# Editing a nanobody against an Azotobacter DUF4160 domain-containing protein

Target sequence: MPTALRFNGLRAVIYPNDHRPAHVHVMGHGCEAVFNLHCPEGPPELRENFGFSLKELNSSESMLAAELPTACAEWEVIHGQP

Starting nanobody, numbered sequentially: EVQLLESGGGEVQPGGSLRLSCAASGFTFSNYAMSWYRQAPGKQREWVSEIYVLGSTRYAESVKGRFTISRDNAKNTLYLQMSSLRAEDTAVYYCAKTSYRGGGFGPDHWGQGTLVTVKP

The predicted pose of the binder on its target:
């Protein structure tokens, strides 16, 4: 599984079997959250949460927003246009 | 069992307002994005608005500035505040839970709908 980003001990992952809309799975500490990226402009928006606290989710959203071009470029490498 | 129950529909004059509610049960409401859809007579169901887990919102162009989606996670309730209603807003309005499945996203459960009629 390609890791698009790493931050705060977490990984933002893009699965090869996934399809539109462009999204990442933020994973770590036994938790998972799924964000739509809304490439190319964003903002990333959280669709599902499994175990992360609100503080962790807000931090992840901010980090994804800051690194959105990287995440969108990686989605396009794997899946083509978002 | 996931259950979604819409209420608040009715008849209203053009320019009027209504507030729709959707009572949710059978899942952890606060962990999912939630949506409103509508279906006018003879037309396909169309997306109206969505609210994400962290509270950001999106709207169909036809309703921007007139409709406001909100949620109350303590009450497991989704809302749609409709203002400046027009004849073309007449439809059955549906609450939807969306989820990640099959590599993508989409509605996986629907309410029964609540009818909104805008009359002169």
């Amino acid at each position: 599984m390609p890791t698009a980003l790493r931050f705060n001990g977490l990984r933002a992952v893009i699965y090869p079997n996934d399809h539109r809309p462009a999204h990442v799975h933020v994973m770590g500490h036994g938790c998972e959250a799924v964000f739509n990226l809304h490439c190319p402009e964003g903002p990333p928006e959280l669709r599902e949460n499994f175990g992360f606290s609100l503080k962790e989710l807000n931090s992840s959203e901010s980090m994804l927003a800051a690194e959105l071009p990287t995440a969108c470029a990686e989605w396009e490498v794997i899946h083509g246009q978002p | 069992e996931v259950q979604l129950l819409e209420s608040g529909g009715g008849e209203v004059q053009p320019g009027g307002s209504l507030r729709l509610s959707c009572a949710a049960s059978g899942f952890t409401f606060s962990n999912y994005a939630m949506s409103w859809y509508r279906q006018a007579p003879g037309k396909q169901r169309e997306w109206v608005s969505e609210i994400y887990v962290l509270g950001s919102t999106r709207y169909a162009e036809s309703v921007k500035g007139r409709f406001t989606i909100s949620r109350d996670n303590a009450k497991n309730t989704l809302y749609l505040q409709m203002s400046s209603l027009r004849a073309e807003d007449t439809a059955v309005y549906y609450c939807a839970k969306t989820s990640y499945r099959g590599g993508g996203f989409g509605p996986d459960h629907w309410g029964q709908g609540t009818l909104v009629t805008v009359k002169p």

Binding was never measured; every structure and outcome here came from a computational prediction.

## Y to S at position 32, A to Y at 33, L to G at 54

This variant was predicted to be severely damaging, so the starting design stayed. Binder Y32, A33 and L54 had rested against target E48, R47 and the L46/L57/E61 patch, respectively. No reliable pose emerged, perhaps because shrinking two side chains removed packing while enlarging the third caused crowding.

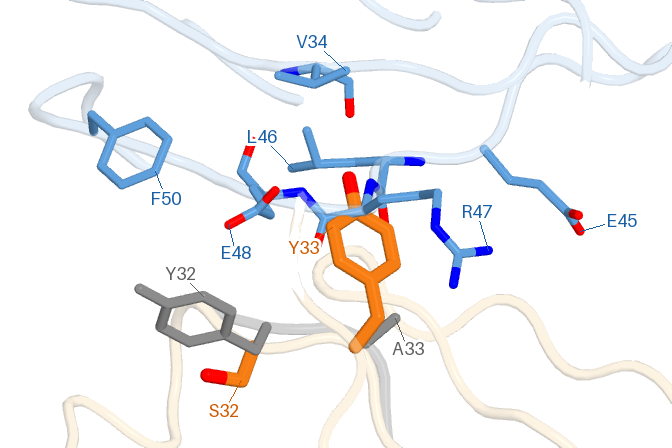
Edits at 32 and 33 overlaid on the earlier pose near target R47 and E48, with old side chains gray, new ones orange and target residues blue. In every panel, a dashed line is a polar contact in that particular model; the description keeps to bonds found in a majority of the models.

## A to Y at position 33, Y to R at 52, G to T at 102

The modelled interface deteriorated sharply, leaving the binder's placement uncertain. Binder Y52 had lain along target E45, L46 and R47. Arginine there would replace a flat ring with a positive charge, possibly repelling R47.

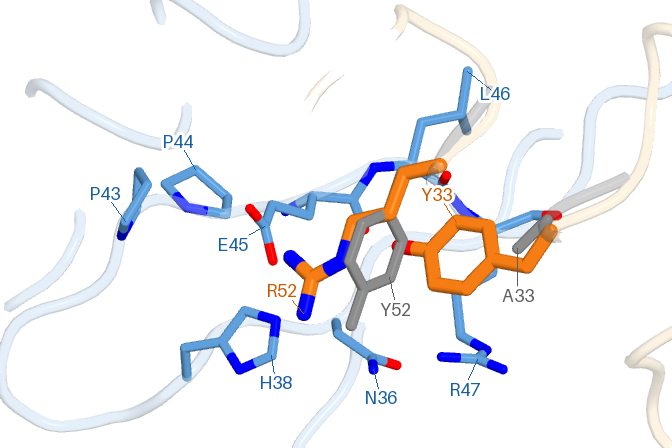
Edits at 33 and 52 overlaid on the earlier pose near target E45, L46 and R47.

## G to P at positions 103 and 104, F to N at 105

These edits were predicted to be tolerated, without gain, and were not kept. Proline, which lacks a backbone NH, lost binder G103's hydrogen bond to target H19. Binder F105's packing against target P21, H23, V34, N36 and R47 also disappeared. New contacts may have compensated: binder P104 and N105 met target H19, while binder Y52 and S99 hydrogen-bonded to target N36 and E48.

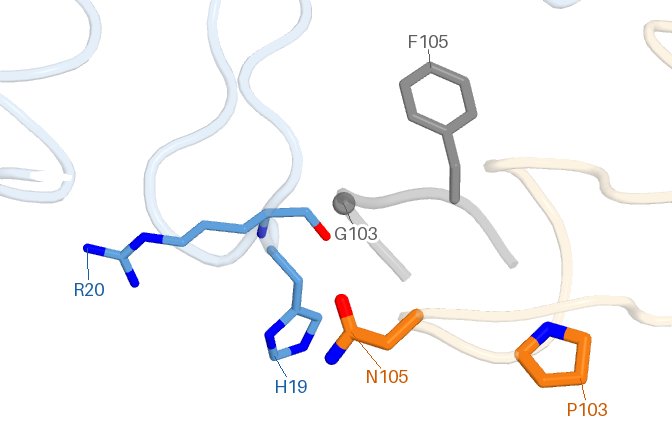
Edits at 103 and 105 near target H19 and R20, with the old binder overlaid on the new pose.

## N to V at position 31, E to I at 50, G to R at 103

Much weaker binding was predicted, with no dependable pose. Binder N31 had hydrogen-bonded to target N49, and binder E50 had formed a salt bridge with target R47. Nonpolar side chains can supply neither interaction, which may have contributed.

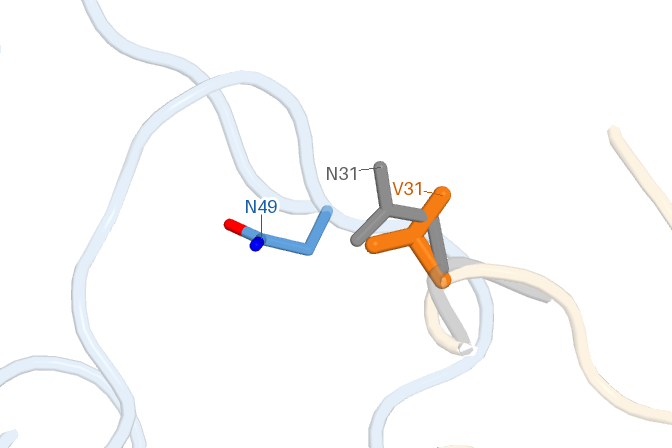
N to V at position 31 overlaid on the earlier pose beside target N49.

## L to I at position 54, Y to V at 100, G to Q at 102

This combination was expected to hurt badly. Binder Y100 had hydrogen-bonded to target D18 and lain against target H23 and H25. Valine is probably too short to span those residues, although the new arrangement was too uncertain to tell.

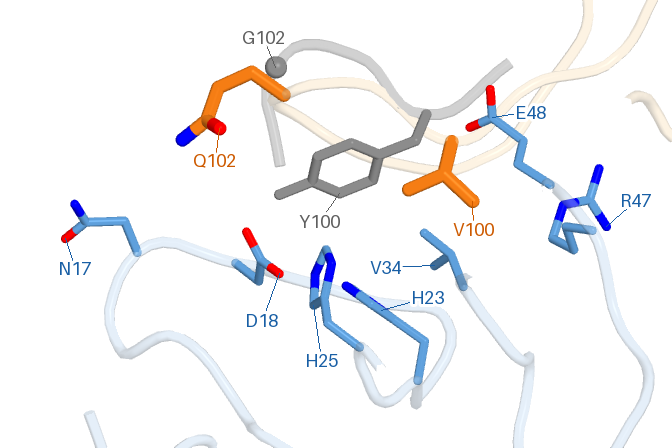
Edits at 100 and 102 overlaid on the earlier pose near target D18, H23 and H25.

## R to H at position 58, T to E at 98, S to N at 99

Predicted binding fell steeply, and the binder could not be placed reliably. Binder R58 had hydrogen-bonded to target H38 and paired with target E45. Histidine, shorter and mostly neutral, would probably give up that salt bridge.

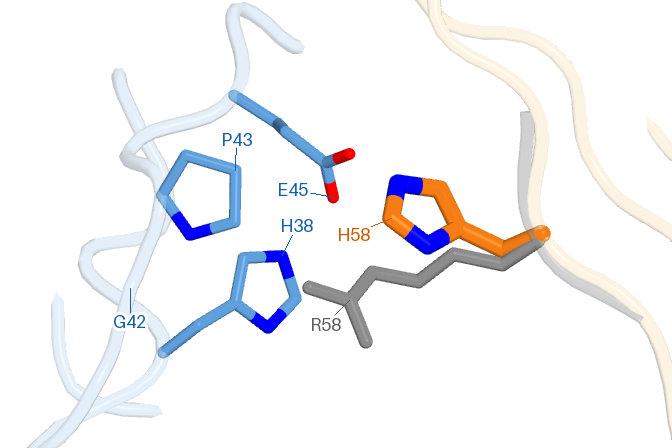
R to H at position 58 overlaid on the earlier pose near target H38 and E45.

## Y to F at position 32, T to E at 98, G to Y at 104

The modelled interface improved, making this the best design so far. Binder E98 turned threonine's hydrogen bond with target R47 into a salt bridge. Binder Y104 packed against and hydrogen-bonded to target H19, whereas glycine had only grazed target R20. Binder F32 still met target E48, though binder Y100 lost target H23. Either new interaction could have helped, and E98 was evidently not harmful in every setting.

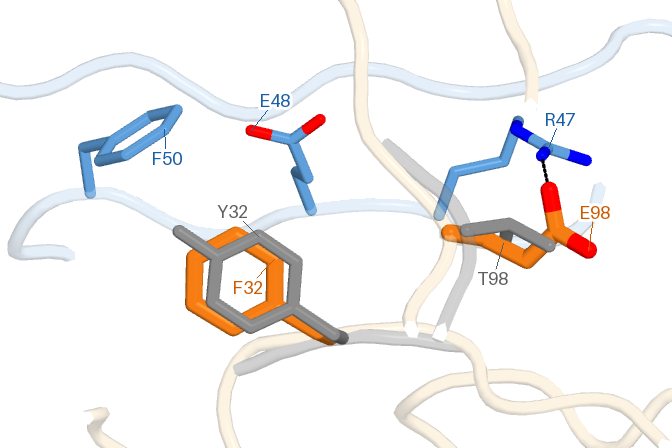
Edits at 32 and 98 beside target R47, E48 and F50.

## L to V at position 54, R to I at 58, G to I at 103

This variant was predicted to bind far more weakly than the new best design, and its pose was unresolved. Binder V54 would reach less far toward target L46 and L57, and binder I58 could not pair with target E45. Both losses plausibly mattered.

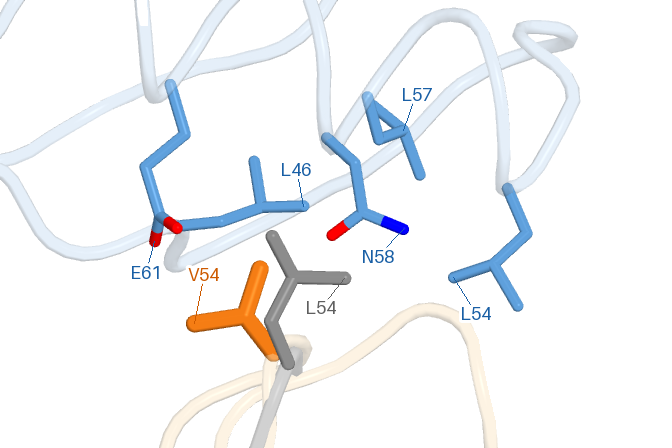
L to V at position 54 overlaid on the earlier pose near target L46, L57 and E61.

## F to Y at position 32, R to Y at 58, Y to P at 104

Here the modelled interface deteriorated greatly. Binder Y58 still touched target H38 and E45, but a hydrogen bond replaced the salt bridge. Binder P104 only brushed target H19, binder G103 lost its bond to that histidine, and binder E50 lost its bridge to target R47. New bonds from binder Y52 to target N36 and H38 apparently could not compensate.

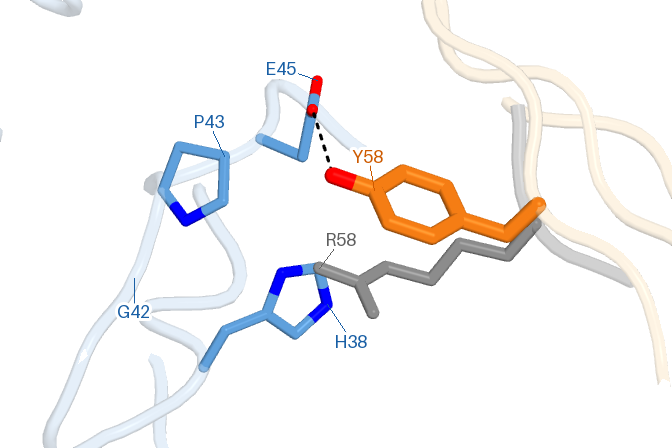
R to Y at position 58 beside target H38 and E45.

## F to Y at position 32, Y to F at 100, Y to D at 104

Predicted binding was essentially unchanged, and the best design so far stayed. Binder F100 lost the hydrogen bond to target D18 but added packing against target H23 and V34, suggesting that the hydroxyl was dispensable. Binder D104 hydrogen-bonded to target H19, as tyrosine had.

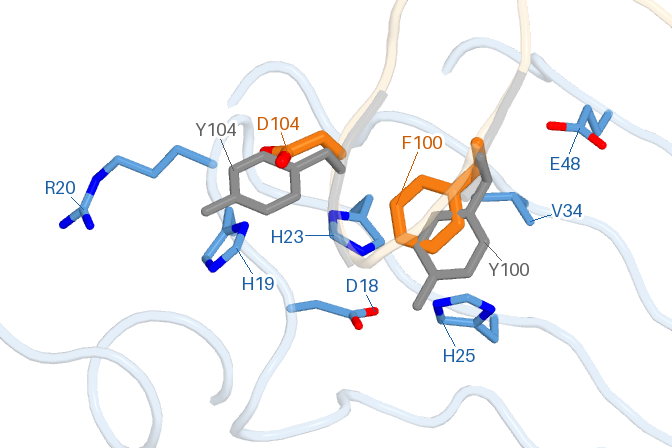
Edits at 100 and 104 near target D18, H19, H23 and V34.

## A to L at position 33, R to K at 58, Y to G at 104

These edits were predicted to be advantageous and were carried forward. Binder L33 kept the backbone hydrogen bond to target R47 while offering more nonpolar surface, possibly a better match for arginine's long stem. Binder K58 retained the salt bridge to target E45 but released target H38, and binder Y52 gained a bond to target N36. However, binder G104 scarcely reached target H19, and binder E50 and E98 lost their bridges to R47, so the contacts did not fully explain the gain.

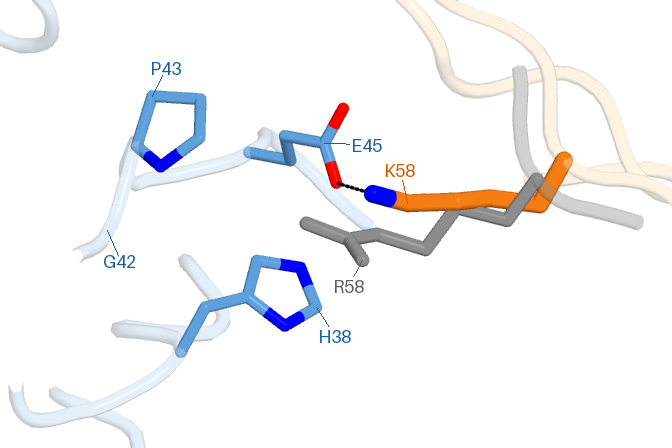
R to K at position 58 beside target H38 and E45.

## L to V at position 33, S to R at 56, G to E at 103

Against the updated best design, this variant was expected to hurt greatly. Binder S56 had hydrogen-bonded to target E45. Arginine offered a complementary charge but may have been too bulky; without a trustworthy pose, the cause stayed unclear.

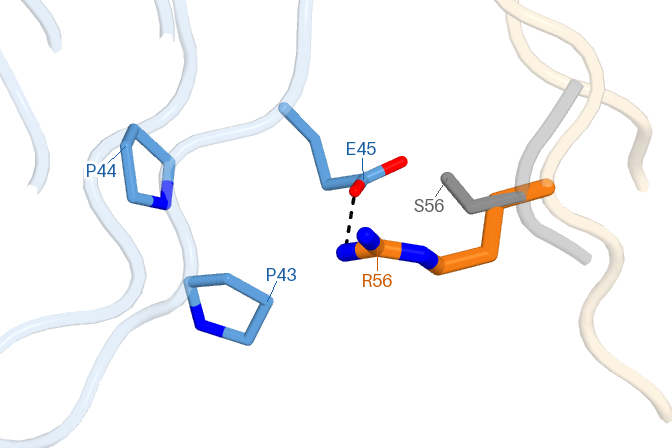
S to R at position 56 near target P43, P44 and E45.

## N to S at position 31, Y to F at 52, F to Y at 105

The model predicted far weaker binding and settled on no clear pose. Binder F52 lacked the hydroxyl for bonding to target N36, and binder S31 shortened the reach toward target N49. Binder Y105 added a polar group near target P21 and V34. Any of these could have contributed.

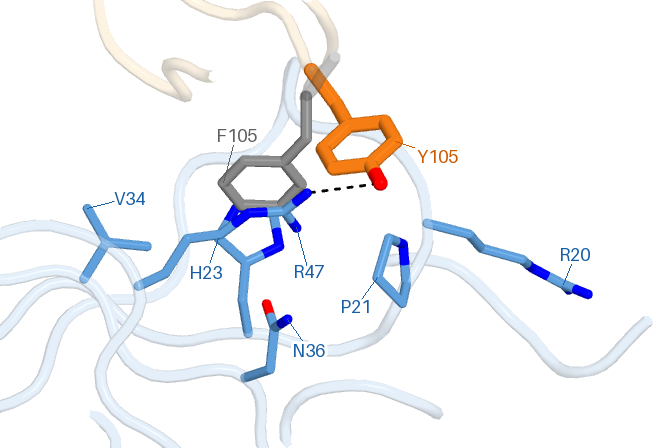
F to Y at position 105 near target P21, H23 and V34.

## L to Q at position 33, Y to H at 52, K to Y at 58

These edits were predicted to be highly damaging. The original binder residues had engaged target R47, N36 and E45, respectively. The new contacts were uncertain, but losing the positive charge beside E45 was again a plausible cost.

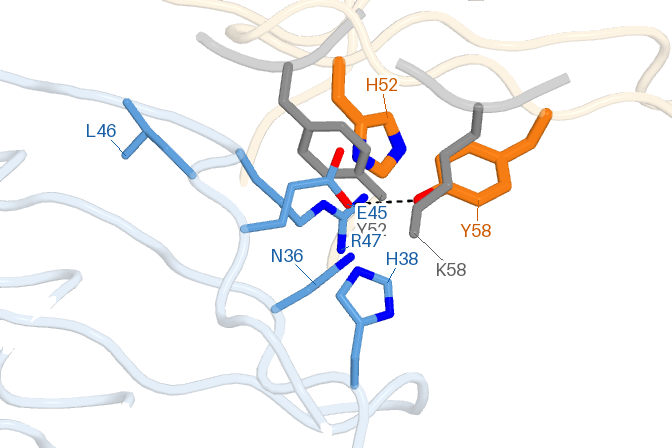
Edits at 52 and 58 near target N36, H38 and E45.

## F to Y at position 32, L to A at 33, K to R at 58

This variant was predicted to bind more weakly and was set aside. Binder R58 regained target H38, and binder E50 and E98 again formed salt bridges with target R47. Yet binder Y32 lacked phenylalanine's contact with target F50, binder A33 offered less surface, and binder Y52 lost its bond to target N36. Close fit may have mattered more than extra charge pairs.

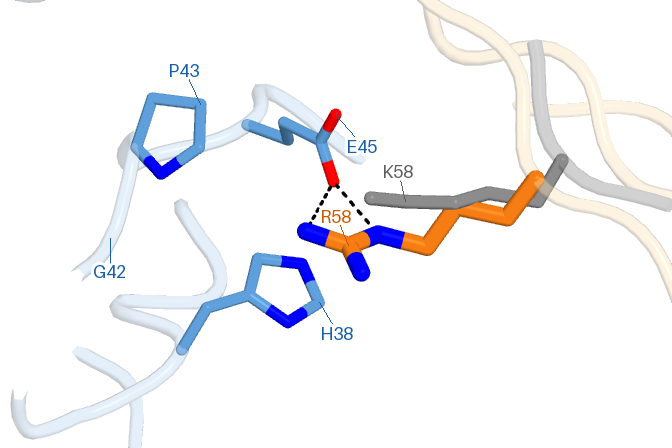
K to R at position 58 beside target H38 and E45.

## N to R at position 31, F to Q at 32, Y to W at 52

A large loss of affinity was predicted, with no convincing pose. Larger side chains may have disrupted the bonds from binder N31 and Y52 to target N49 and N36, while glutamine removed the ring that had met target E48 and F50.

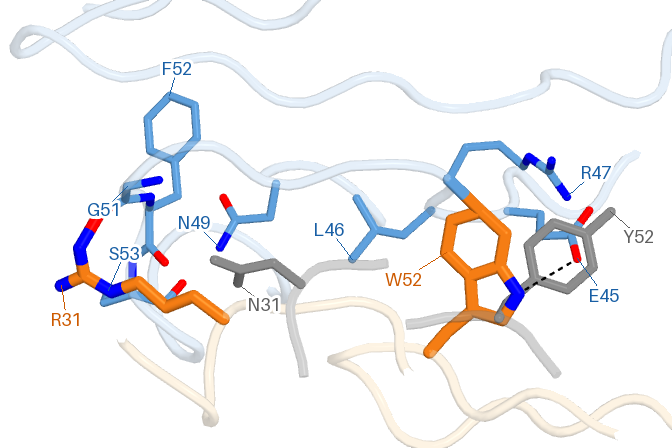
Edits at 31 and 52 near target E45, R47 and N49.

## N to Q at position 31, E to R at 98, G to A at 103

The modelled interface worsened drastically, and its geometry became unreliable. Glutamine's extra length may have misaligned the bonds to target N49. Binder E98 had only skimmed target R47, but reversing its charge could have introduced repulsion.

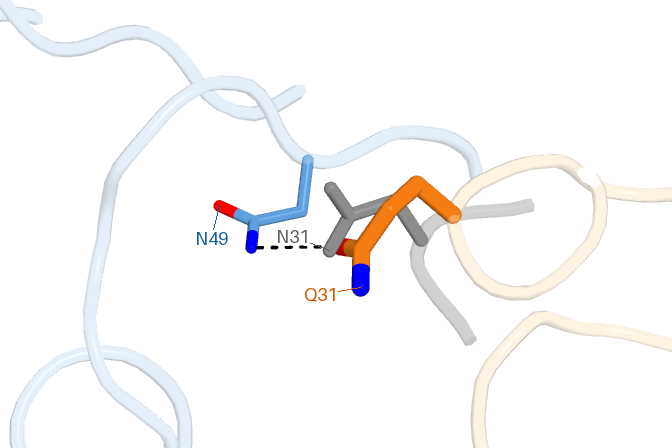
N to Q at position 31 beside target N49.

## F to P at position 32, S to D at 99, G to F at 103

This set was expected to hurt severely and yielded no credible placement. Proline removed the ring facing target F50 and may have distorted the binder's neighbouring backbone bonds. Binder D99 would also put a negative charge near target E48, which serine had lightly touched.

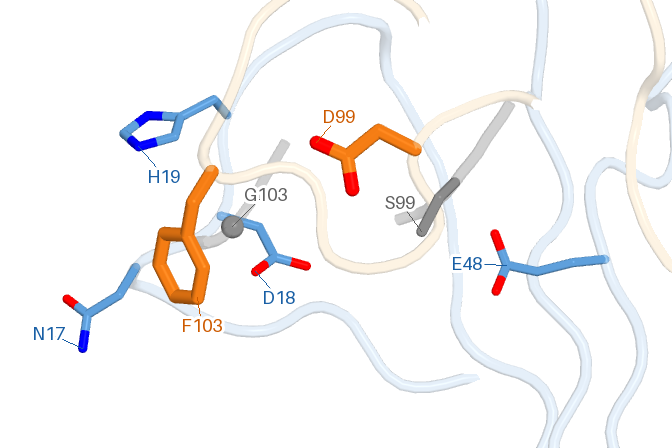
Edits at 99 and 103 overlaid on the earlier pose near target H19 and E48.

## F to Y at position 32, Y to F at 100, F to W at 105

Binding was predicted to weaken greatly, with the pose left in doubt. The first two edits had been tolerated together in an earlier background, so suspicion fell on tryptophan. It may have overfilled binder F105's space among target P21, H23, V34 and R47.

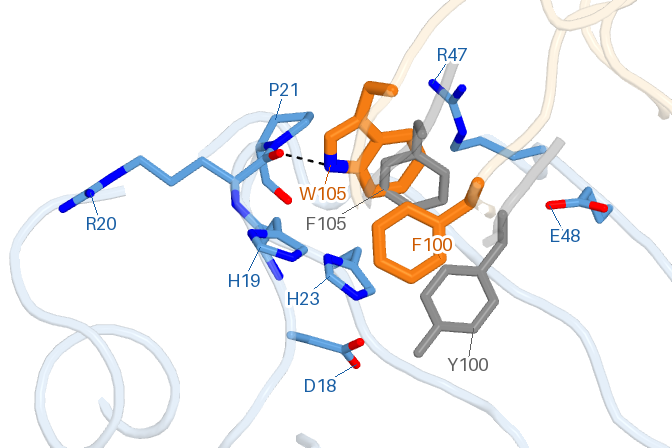
Edits at 100 and 105 near target D18, P21, H23 and R47.

## The final design and what the target wants

The overall best design carried Y to F at position 32, A to L at 33, R to K at 58 and T to E at 98. It was predicted to bind far more tightly than the start, with moderate confidence in the interface.

Final sequence: EVQLLESGGGEVQPGGSLRLSCAASGFTFSNFLMSWYRQAPGKQREWVSEIYVLGSTKYAESVKGRFTISRDNAKNTLYLQMSSLRAEDTAVYYCAKESYRGGGFGPDHWGQGTLVTVKP

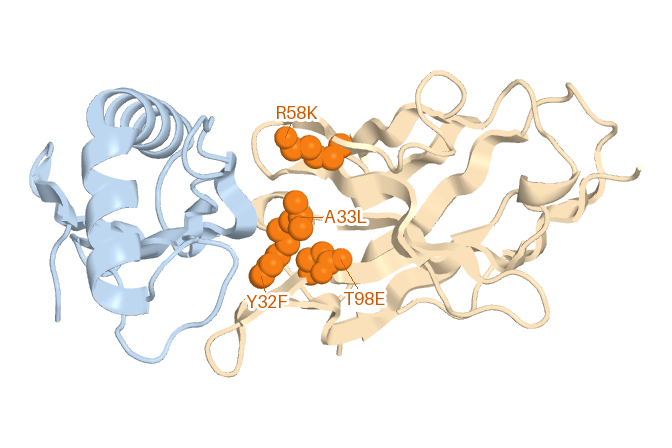
The final complex, with the target pale blue, the binder pale orange and changed side chains as orange spheres.

The predictions favored backbone hydrogen bonds from binder positions 31, 33 and 53 to target N49, R47 and L46. Around these, they favored asparagine at 31, phenylalanine at 32, leucine at 33, and leucine at 54 against target L46 and L57. Target E45 was best served by binder Y52, a small hydrogen-bonding residue at 56 and a positive charge at 58. An aromatic ring at binder position 100 suited target D18 and H25. Binder G103 and F105 were retained, although that stretch tolerated one combined replacement.

The predictions disfavored variants that removed the charge at binder position 58, replaced N31, Y52 or L54, lost the ring at 32 or 100, or enlarged F105. More salt bridges did not reliably help. Because the edits always came in groups, each single-position preference remained an inference.